# Reading a nanobody interface with a subunit of DNA polymerase V

The target is the autoproteolytic subunit of DNA polymerase V from Pseudomonadota, possibly just one domain of it. This error-prone polymerase copies past damaged DNA.

Target sequence: MVQGTVRAGFPSPADDFSVKRHDLNELLITHPSATFFWRVRGTSMLAAGIADGDILVVNRALVPHHGDIVVAEVDNDFTVKYLHKRAGRVKLRAADPTFPDIVFEDAEAQRLVVVGVVTSTIKRFR

Starting binder, a nanobody: QVQLQESGGGLVQAGGSLRLSCAASGNTRSTRRMGWYRQAPGKEREFVAAIEWDGSADYADSVKGRFTISRDNAKNTVYLQMNSLKPEDTAVYYCASISYSYWGQGTQVTVSS

Modelled complex:
């Protein structure tokens, strides 16, 4: 983790930066035996900052709540979406409103399996 | 939907053992991944252990080697065997259907020194 600030524009000569090596597991992973990494395909979550090719940190020790970003299995297909879970109603919602909601009523809620809660994304530029 | 009922909590001396049970009634699809969580007074609820339908288990580091989660799929029941109990294990223990976000009512475990 960088211990200091990085300013846009001219660097200040008075600023000292201290960069220590950090274990990303300590930073990103609270439950190592229950944490998975998942590569994103598609753009439905781009407005949430999750782009095609990003890597999701998925924590399976967390119990999903309304508003979480989740990896879910629906009819043997996997997707990453917002979980909407209110008043007995369950929906999966993309960050992009042009994607249709996937709505689950009562008994159909059993078709949805939340695989885990997305806690972070790792974006690689190279 | 599923209903979850915990049992087996109580008062135990440090170094002792308890076995918690979680009986699930309702749709068995809701019990594919089950877990135990605990909440001590003034603290956030924390993960203890989880188990898949096939018996594969995950544990929090603080309980590895002391606690064992298991399940009997014929009875739709999940167990937590807690050995070598410590005062810091004192908490309300909750059973959960993890993937479906269902919770039991909790059972108190108190470990006296």
């Amino acid at each position: 983790m960088v211990q200091g600030t990085v300013r846009a524009g001219f660097p200040s000569p008075a600023d000292d930066f201290s960069v220590k090596r950090h274990d990303l597991n300590e930073l990103l992973i609270t439950h190592p035996s229950a944490t998975f990494f998942w590569r994103v395909r598609g753009t439905s979550m781009l407005a949430a900052g999750i782009a095609d090719g990003d890597i999701l940190v998925v924590n399976r020790a967390l119990v999903p709540h309304h508003g979480d970003i989740v990896v879910a299995e629906v009819d043997n297909d996997f997707t990453v979406k917002y979980l909407h879970k209110r008043a007995g109603r369950v929906k999966l919602r993309a960050a992009d409103p042009t994607f249709p909601d996937i709505v689950f009523e009562d008994a159909e809620a059993q078709r949805l399996v939340v695989v885990g809660v997305v806690t972070s994304t790792i974006k690689r530029f190279r | 939907q599923v209903q979850l009922q915990e049992s087996g909590g109580g008062l135990v001396q440090a170094g002792g053992s308890l076995r918690l049970s979680c009986a699930a009634s309702g749709n068995t699809r809701s019990t594919r991944r089950m877990g135990w969580y605990r909440q001590a007074p003034g603290k956030e609820r924390e993960f203890v252990a989880a188990i898949e339908w096939d018996g594969s288990a995950d544990y929090a580091d603080s309980v590895k080697g002391r606690f064992t989660i298991s399940r009997d799929n014929a009875k739709n029941t999940v167990y937590l065997q807690m050995n070598s109990l410590k005062p810091e294990d004192t908490a309300v223990y909750y059973c959960a259907s993890i993937s479906y976000s269902y919770w039991g009512q909790g059972t108190q475990v108190t470990v006296s020194s």

The site combines target loops at H31–A34 and R60–P64, strand residues including K85 and L112–V115, and a helical turn at A109–R111. Numbering is sequential along each chain, not by an antibody scheme.

The structures and binding effects described here are all computed and would need testing in the laboratory. In each round, a script makes substitutions in the parent, the best design so far.

## Round 1

Changing Y to L at position 100 and S to R at position 101, both in CDR3, is expected to reduce affinity greatly. In the parent, binder Y100 hydrogen-bonds through its backbone to target K85, and both lies against target Q110 and bonds to its backbone. Binder S101 hydrogen-bonds to the backbone of target P64. The variant has no reliable placement, so we cannot say which contacts fail. The starting design remains the parent.

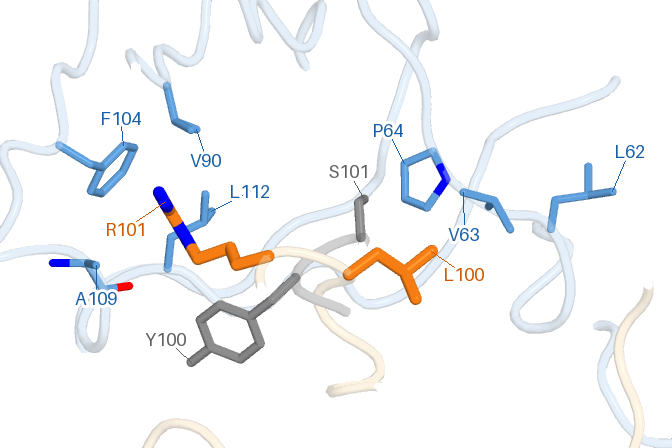
Y100L and S101R near target P64, V90 and L112, with old side chains gray, new ones orange and target residues blue. Each close-up shows one of several predicted models, with close polar atoms joined by dashes; the text goes by what most predictions agree on, which may be fewer bonds.

## Round 2

With R to Y at position 33, in CDR1, the design ranks better. Both side chains rest against target R60 and hydrogen-bond to its backbone, but arginine also puts a positive charge beside another. Tyrosine probably helps by keeping the contacts without the repulsion. Although binder Y59 loses its backbone bond to target S33, this variant becomes the parent.

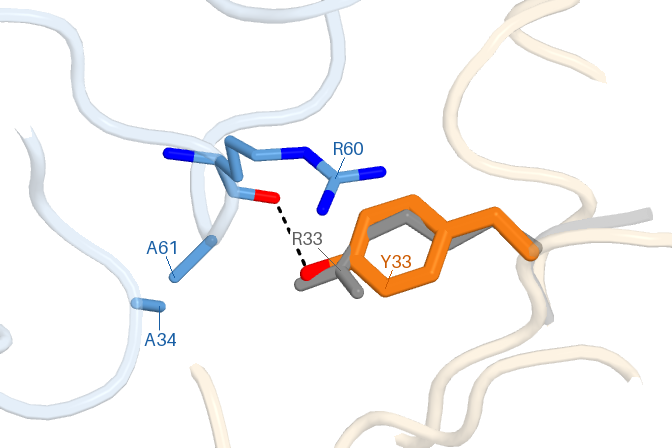
R33Y beside target A34, R60 and A61.

## Round 3

Substituting I to G at position 98 and S to L at position 101 is computed to be highly unfavorable. Glycine removes the CDR3 side chain that covers target V63, and leucine lacks the hydroxyl that bonds to target P64. Either loss could matter, and no dependable pose emerges to separate them. Both substitutions are dropped.

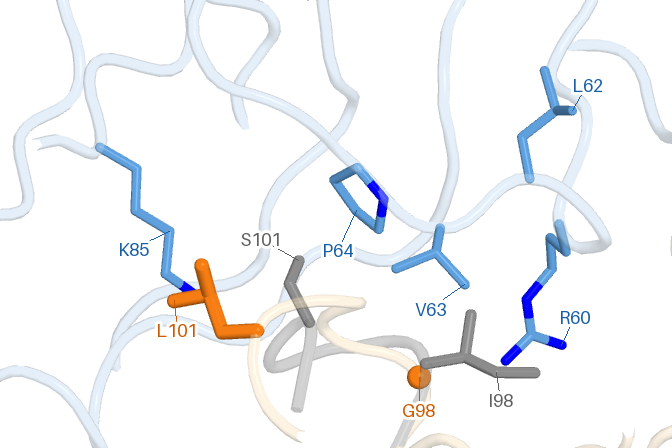
I98G and S101L, overlaid on the parent's pose, near target V63, P64 and K85.

## Round 4

R to G at position 29, in CDR1, is inferior by the score. The arginine only grazes target Q110 and V113, and the glycine only grazes Q110. Elsewhere, binder R32 gains a salt bridge to target E73, while binder Y37 loses its packing against target A61. These mixed changes do not clearly explain the decline. The parent stands.

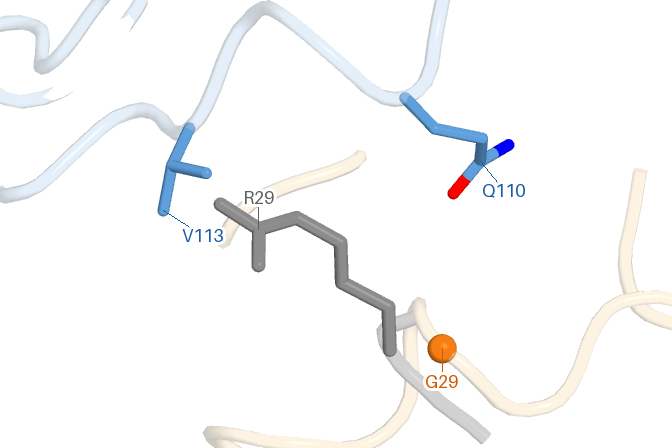
R29G near target Q110 and V113.

## Round 5

After Y to E at position 100 and S to I at position 101, the design ranks far worse. A charged carboxylate replaces the ring lying against target Q110, and a branched hydrocarbon replaces the hydroxyl bonded to target P64. Both could be costly, but the variant's placement is too uncertain to tell. Neither is kept.

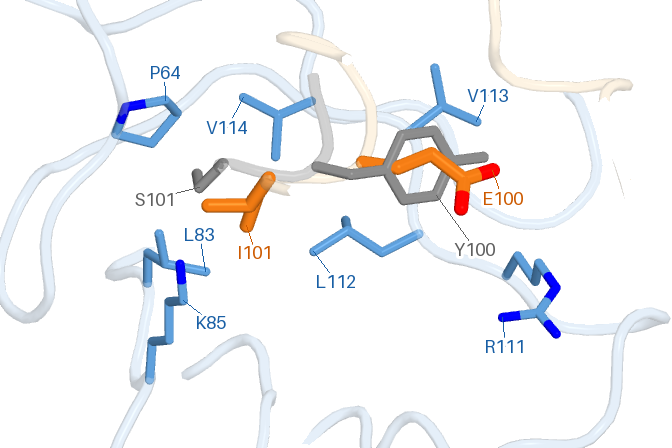
Y100E and S101I near target P64, K85 and L112–V114.

## Round 6

Pairing W to R at position 53 with I to G at position 98 makes the modelled interface deteriorate sharply. Binder W53, in CDR2, has no consistent target contact, whereas I98 sits against target V63. That makes the lost isoleucine the likelier suspect, though this pair cannot prove it and yields no trustworthy pose. The parent is unchanged.

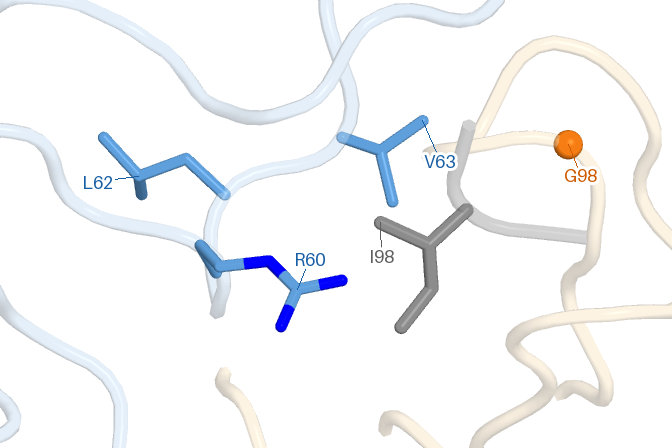
I98G, overlaid on the parent's pose, beside target R60, L62 and V63.

## Round 7

Y to L at position 33 is expected to reduce affinity substantially. The variant finds no convincing pose. Arginine and tyrosine here both reach the backbone of target R60 with a hydrogen bond, which leucine's side chain cannot make. Removing the positive charge is apparently not enough: reach and a polar tip probably count too. Tyrosine stays.

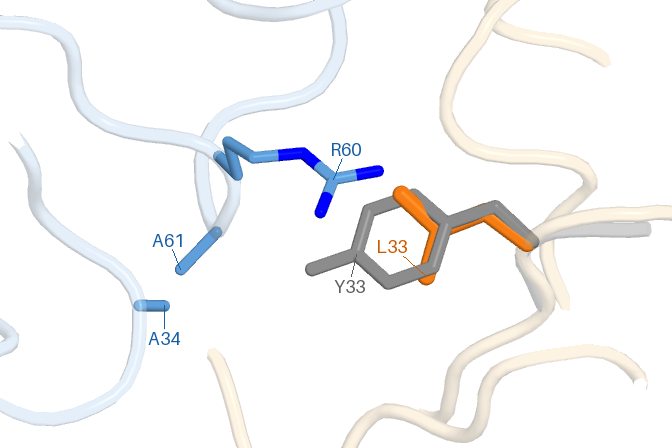
Y33L, overlaid on the parent's pose, near target A34, R60 and A61.

## Round 8

With Y to H at position 59 and Y to F at position 100, the modelled interface improves. Binder F100 gives up tyrosine's bond to the backbone of target Q110, but retains the backbone bond to K85 and packs against both Q110 and V113. In CDR2, Y59 only brushes target S33, H59 makes no lasting contact, and D58 slips off target A34. A nonpolar ring may suit the valine surface, but neither substitution is tested alone. Both pass into the new parent.

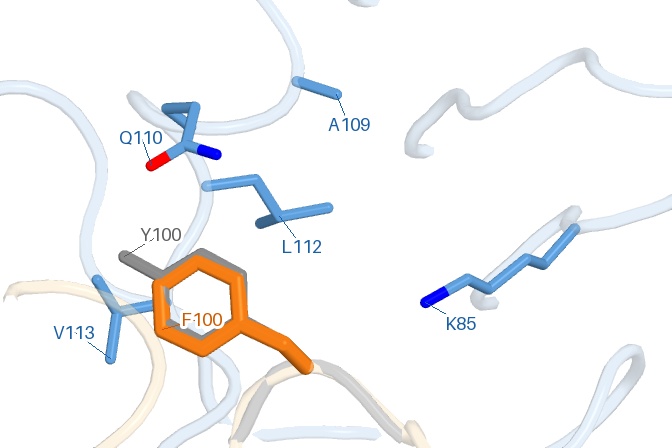
Y100F among target K85, Q110, L112 and V113.

## Round 9

The combination of Y to W at position 33 and S to Y at position 101 is markedly inferior by the score. The parent's residues here hydrogen-bond to the backbones of target R60 and P64, respectively. Both replacements can donate hydrogen bonds, but their larger rings may misplace the donors. With no reliable pose, that remains a guess. Both are discarded.

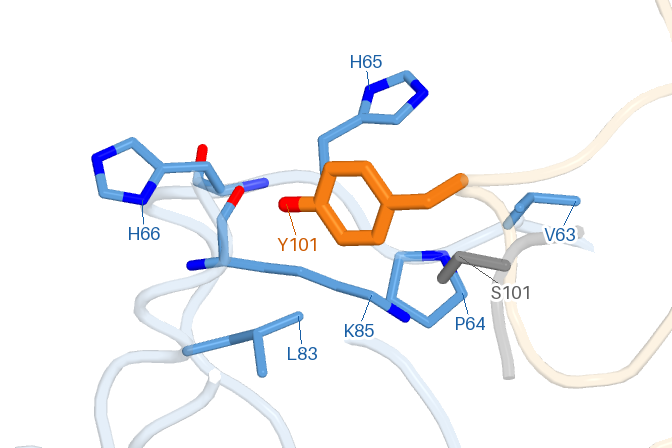
S101Y, overlaid on the parent's pose, near target P64, H66 and K85.

## Round 10

S to A at position 30, together with S to R at position 101, ranks much worse. Binder S30, in CDR1, has only a glancing contact with target Q110. Arginine at 101 replaces the small partner of target P64 with a long cation near target K85. It seems the likelier problem, but it is not isolated and the variant's placement is uncertain. The parent is retained.

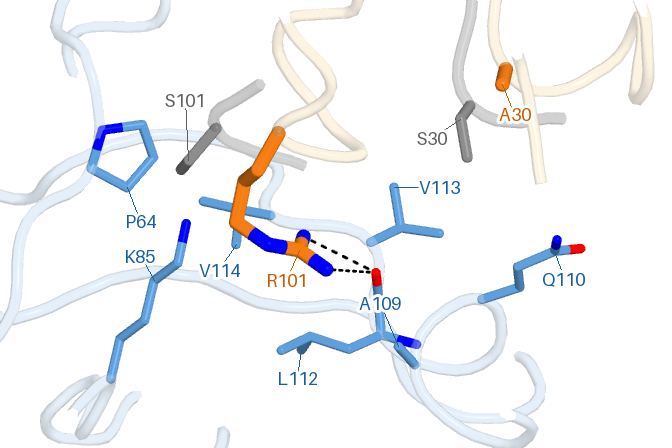
S30A and S101R near target P64, K85 and Q110.

## Round 11

Combining R to G at position 29 with D to I at position 58 is expected to enhance affinity. The binder shifts on the target. In CDR2, D58 touches and hydrogen-bonds to target S33, whereas I58 nestles against target A34, F36 and R60, whose nonpolar parts plausibly suit a hydrocarbon side chain.

Binder R29, which in the parent bonds to the backbone of target Q110, gives way to a backbone-to-backbone bond from G29. Binder Q1 and N27 gain hydrogen bonds to target D106, while S99 loses a backbone-to-backbone bond with target V114 and F100 leaves Q110.

The same glycine ranks worse alone in round 4, on an earlier parent, so either isoleucine outweighs it or its effect depends on context. Both substitutions are carried forward.

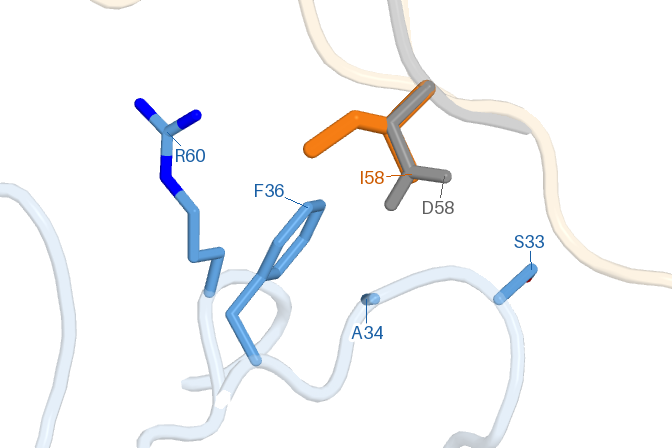
D58I, with the old binder overlaid on the new pose, beside target S33, A34, F36 and R60.

## Round 12

I to L at position 98 plus S to L at position 101 is computed to be strongly unfavorable. Binder L98 merely skims target V63 and its neighbors, where isoleucine packs against V63. Binder L101 touches target P64 and K85 but loses serine's hydrogen bonds to them. The bonds from binder Q1 and N27 to target D106 also disappear. The parent keeps I98 and S101.

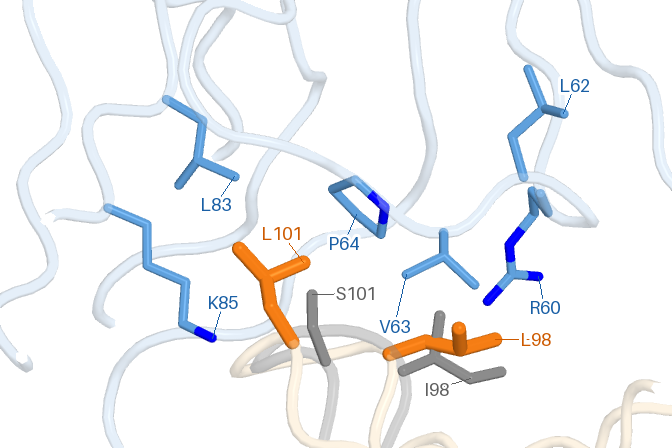
I98L and S101L near target V63, P64 and K85.

## Round 13

On its own, I to F at position 98 ranks far worse. The ring spreads from target V63 onto L62 and P64. Binder S99 gains a bond to the backbone of target L112 and F100 meets E105 and D106, but S99 stops packing against V113 and V114, and binder R32 against Q110. The extra bulk probably displaces CDR3, so touching more residues need not mean fitting better. Isoleucine is retained.

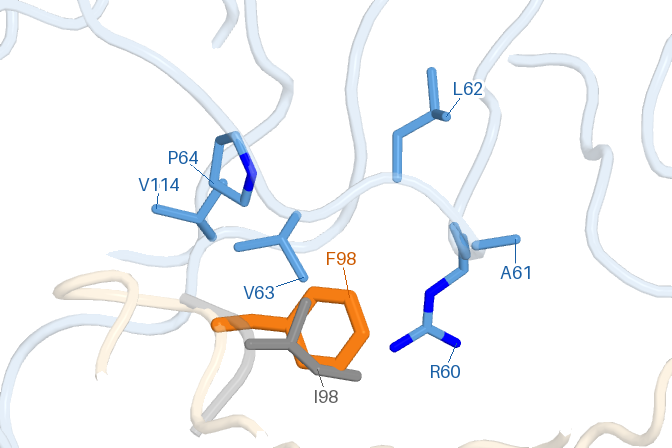
I98F against target L62, V63 and P64.

## Round 14

When S to L at position 101 is the only substitution, the modelled interface deteriorates severely. Leucine lies against target P64, L83 and K85 and makes a backbone bond to K85, but serine's bond to the P64 backbone is gone. Binder Q1 and N27 also lose contacts with target D106. A need for a small polar side chain would fit every replacement tried here, and this leucine may account for much of rounds 3 and 12. Serine stays.

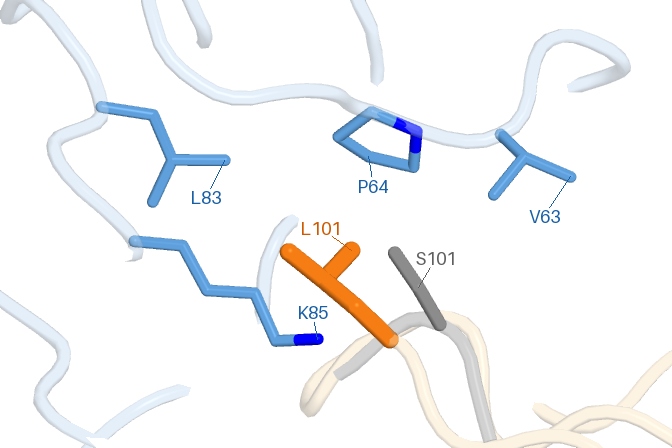
S101L beside target P64, L83 and K85.

## Round 15

The design with I to F at position 58 and S to L at position 101 is far inferior by the score. Binder F58 just brushes target S33, abandoning isoleucine's patch on A34, F36 and R60. L101 sits as in round 14, and binder N27 and R32 lose bonds to target D106 and Q110, respectively. Since leucine alone carries a large penalty, phenylalanine's share is unknown. Neither is adopted.

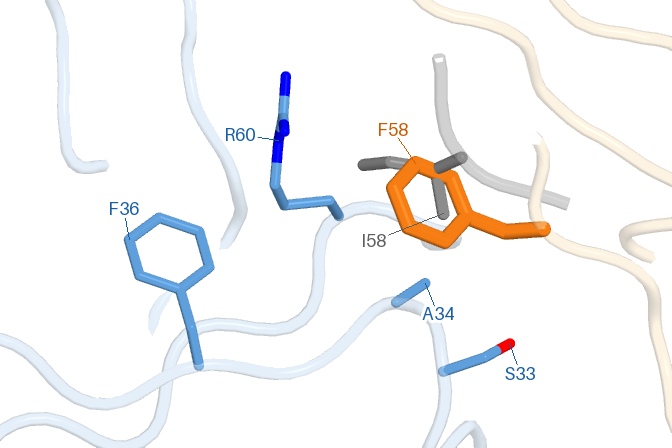
I58F near target S33, A34, F36 and R60.

## Round 16

R to D at position 32 with Y to F at position 33 is expected to reduce affinity considerably. Binder R32, in CDR1, forms a salt bridge with target E73, bonds to the Q110 backbone and packs against Q110 and V113. The short, negative aspartate keeps only a faint contact with V113. F33 still lies against target R60 but lacks the hydroxyl to bond to its backbone. The bonds to target D106 vanish too. Either substitution could be responsible, and both are dropped.

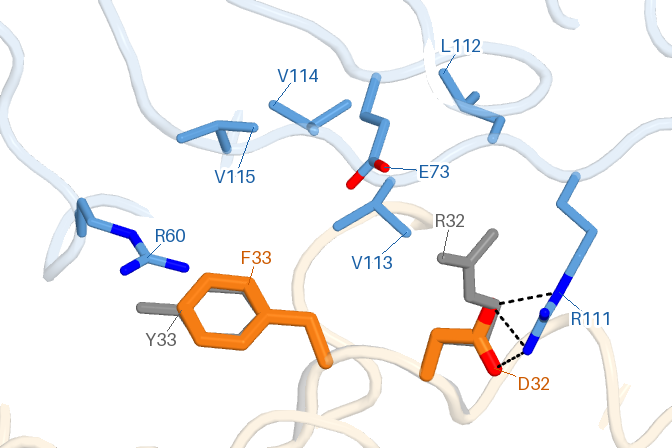
R32D and Y33F near target R60, E73 and V113.

## The final design and what the target wants

The best design comes from round 11 and ranks far better than the start, with a confidently predicted interface. It carries R29G, R33Y, D58I, Y59H and Y100F.

Final sequence: QVQLQESGGGLVQAGGSLRLSCAASGNTGSTRYMGWYRQAPGKEREFVAAIEWDGSAIHADSVKGRFTISRDNAKNTVYLQMNSLKPEDTAVYYCASISFSYWGQGTQVTVSS

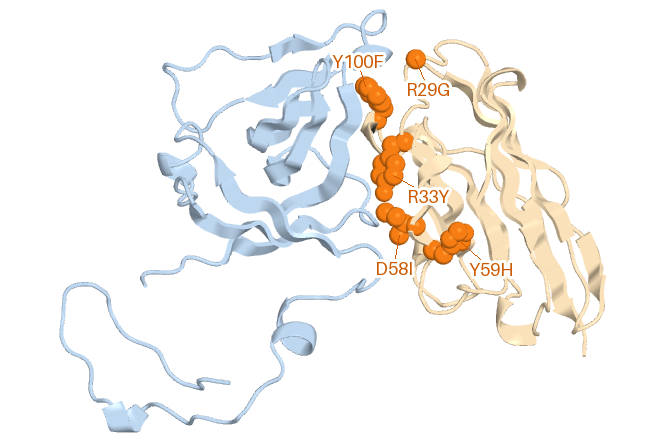
The whole final complex, with the target pale blue, the binder pale orange and side chains that differ from the start as orange spheres.

Around target R60, the predictions favor a neutral side chain with a hydrogen-bonding tip at binder position 33, with tyrosine the best tried. Binder E52 supplies the opposite charge to R60, and I58 covers the adjoining A34 and F36. The unvaried framework residues Y37, F47 and W103 cover target H31, A61 and V63 between them.

In CDR3, they favor isoleucine at 98 against target V63 and a small polar serine at 101 for P64 and K85. Binder S99 lies along target V113 and V114, and the nonpolar F100 ends up against V90, A109 and L112. In CDR1, R32 pairs with target E73, N27 bonds to D106, and G29 meets the Q110 backbone. The support for G29, I58, H59 and F100 comes only from paired substitutions.

The predictions argue against leucine or a positive charge at binder position 33, a bulky ring at 98, and larger side chains at 101, most clearly leucine. More tentatively, they discourage reversing the charge at 32. Overall, they favor closely fitted nonpolar packing that preserves the hydrogen bonds to the target backbone at R60 and P64.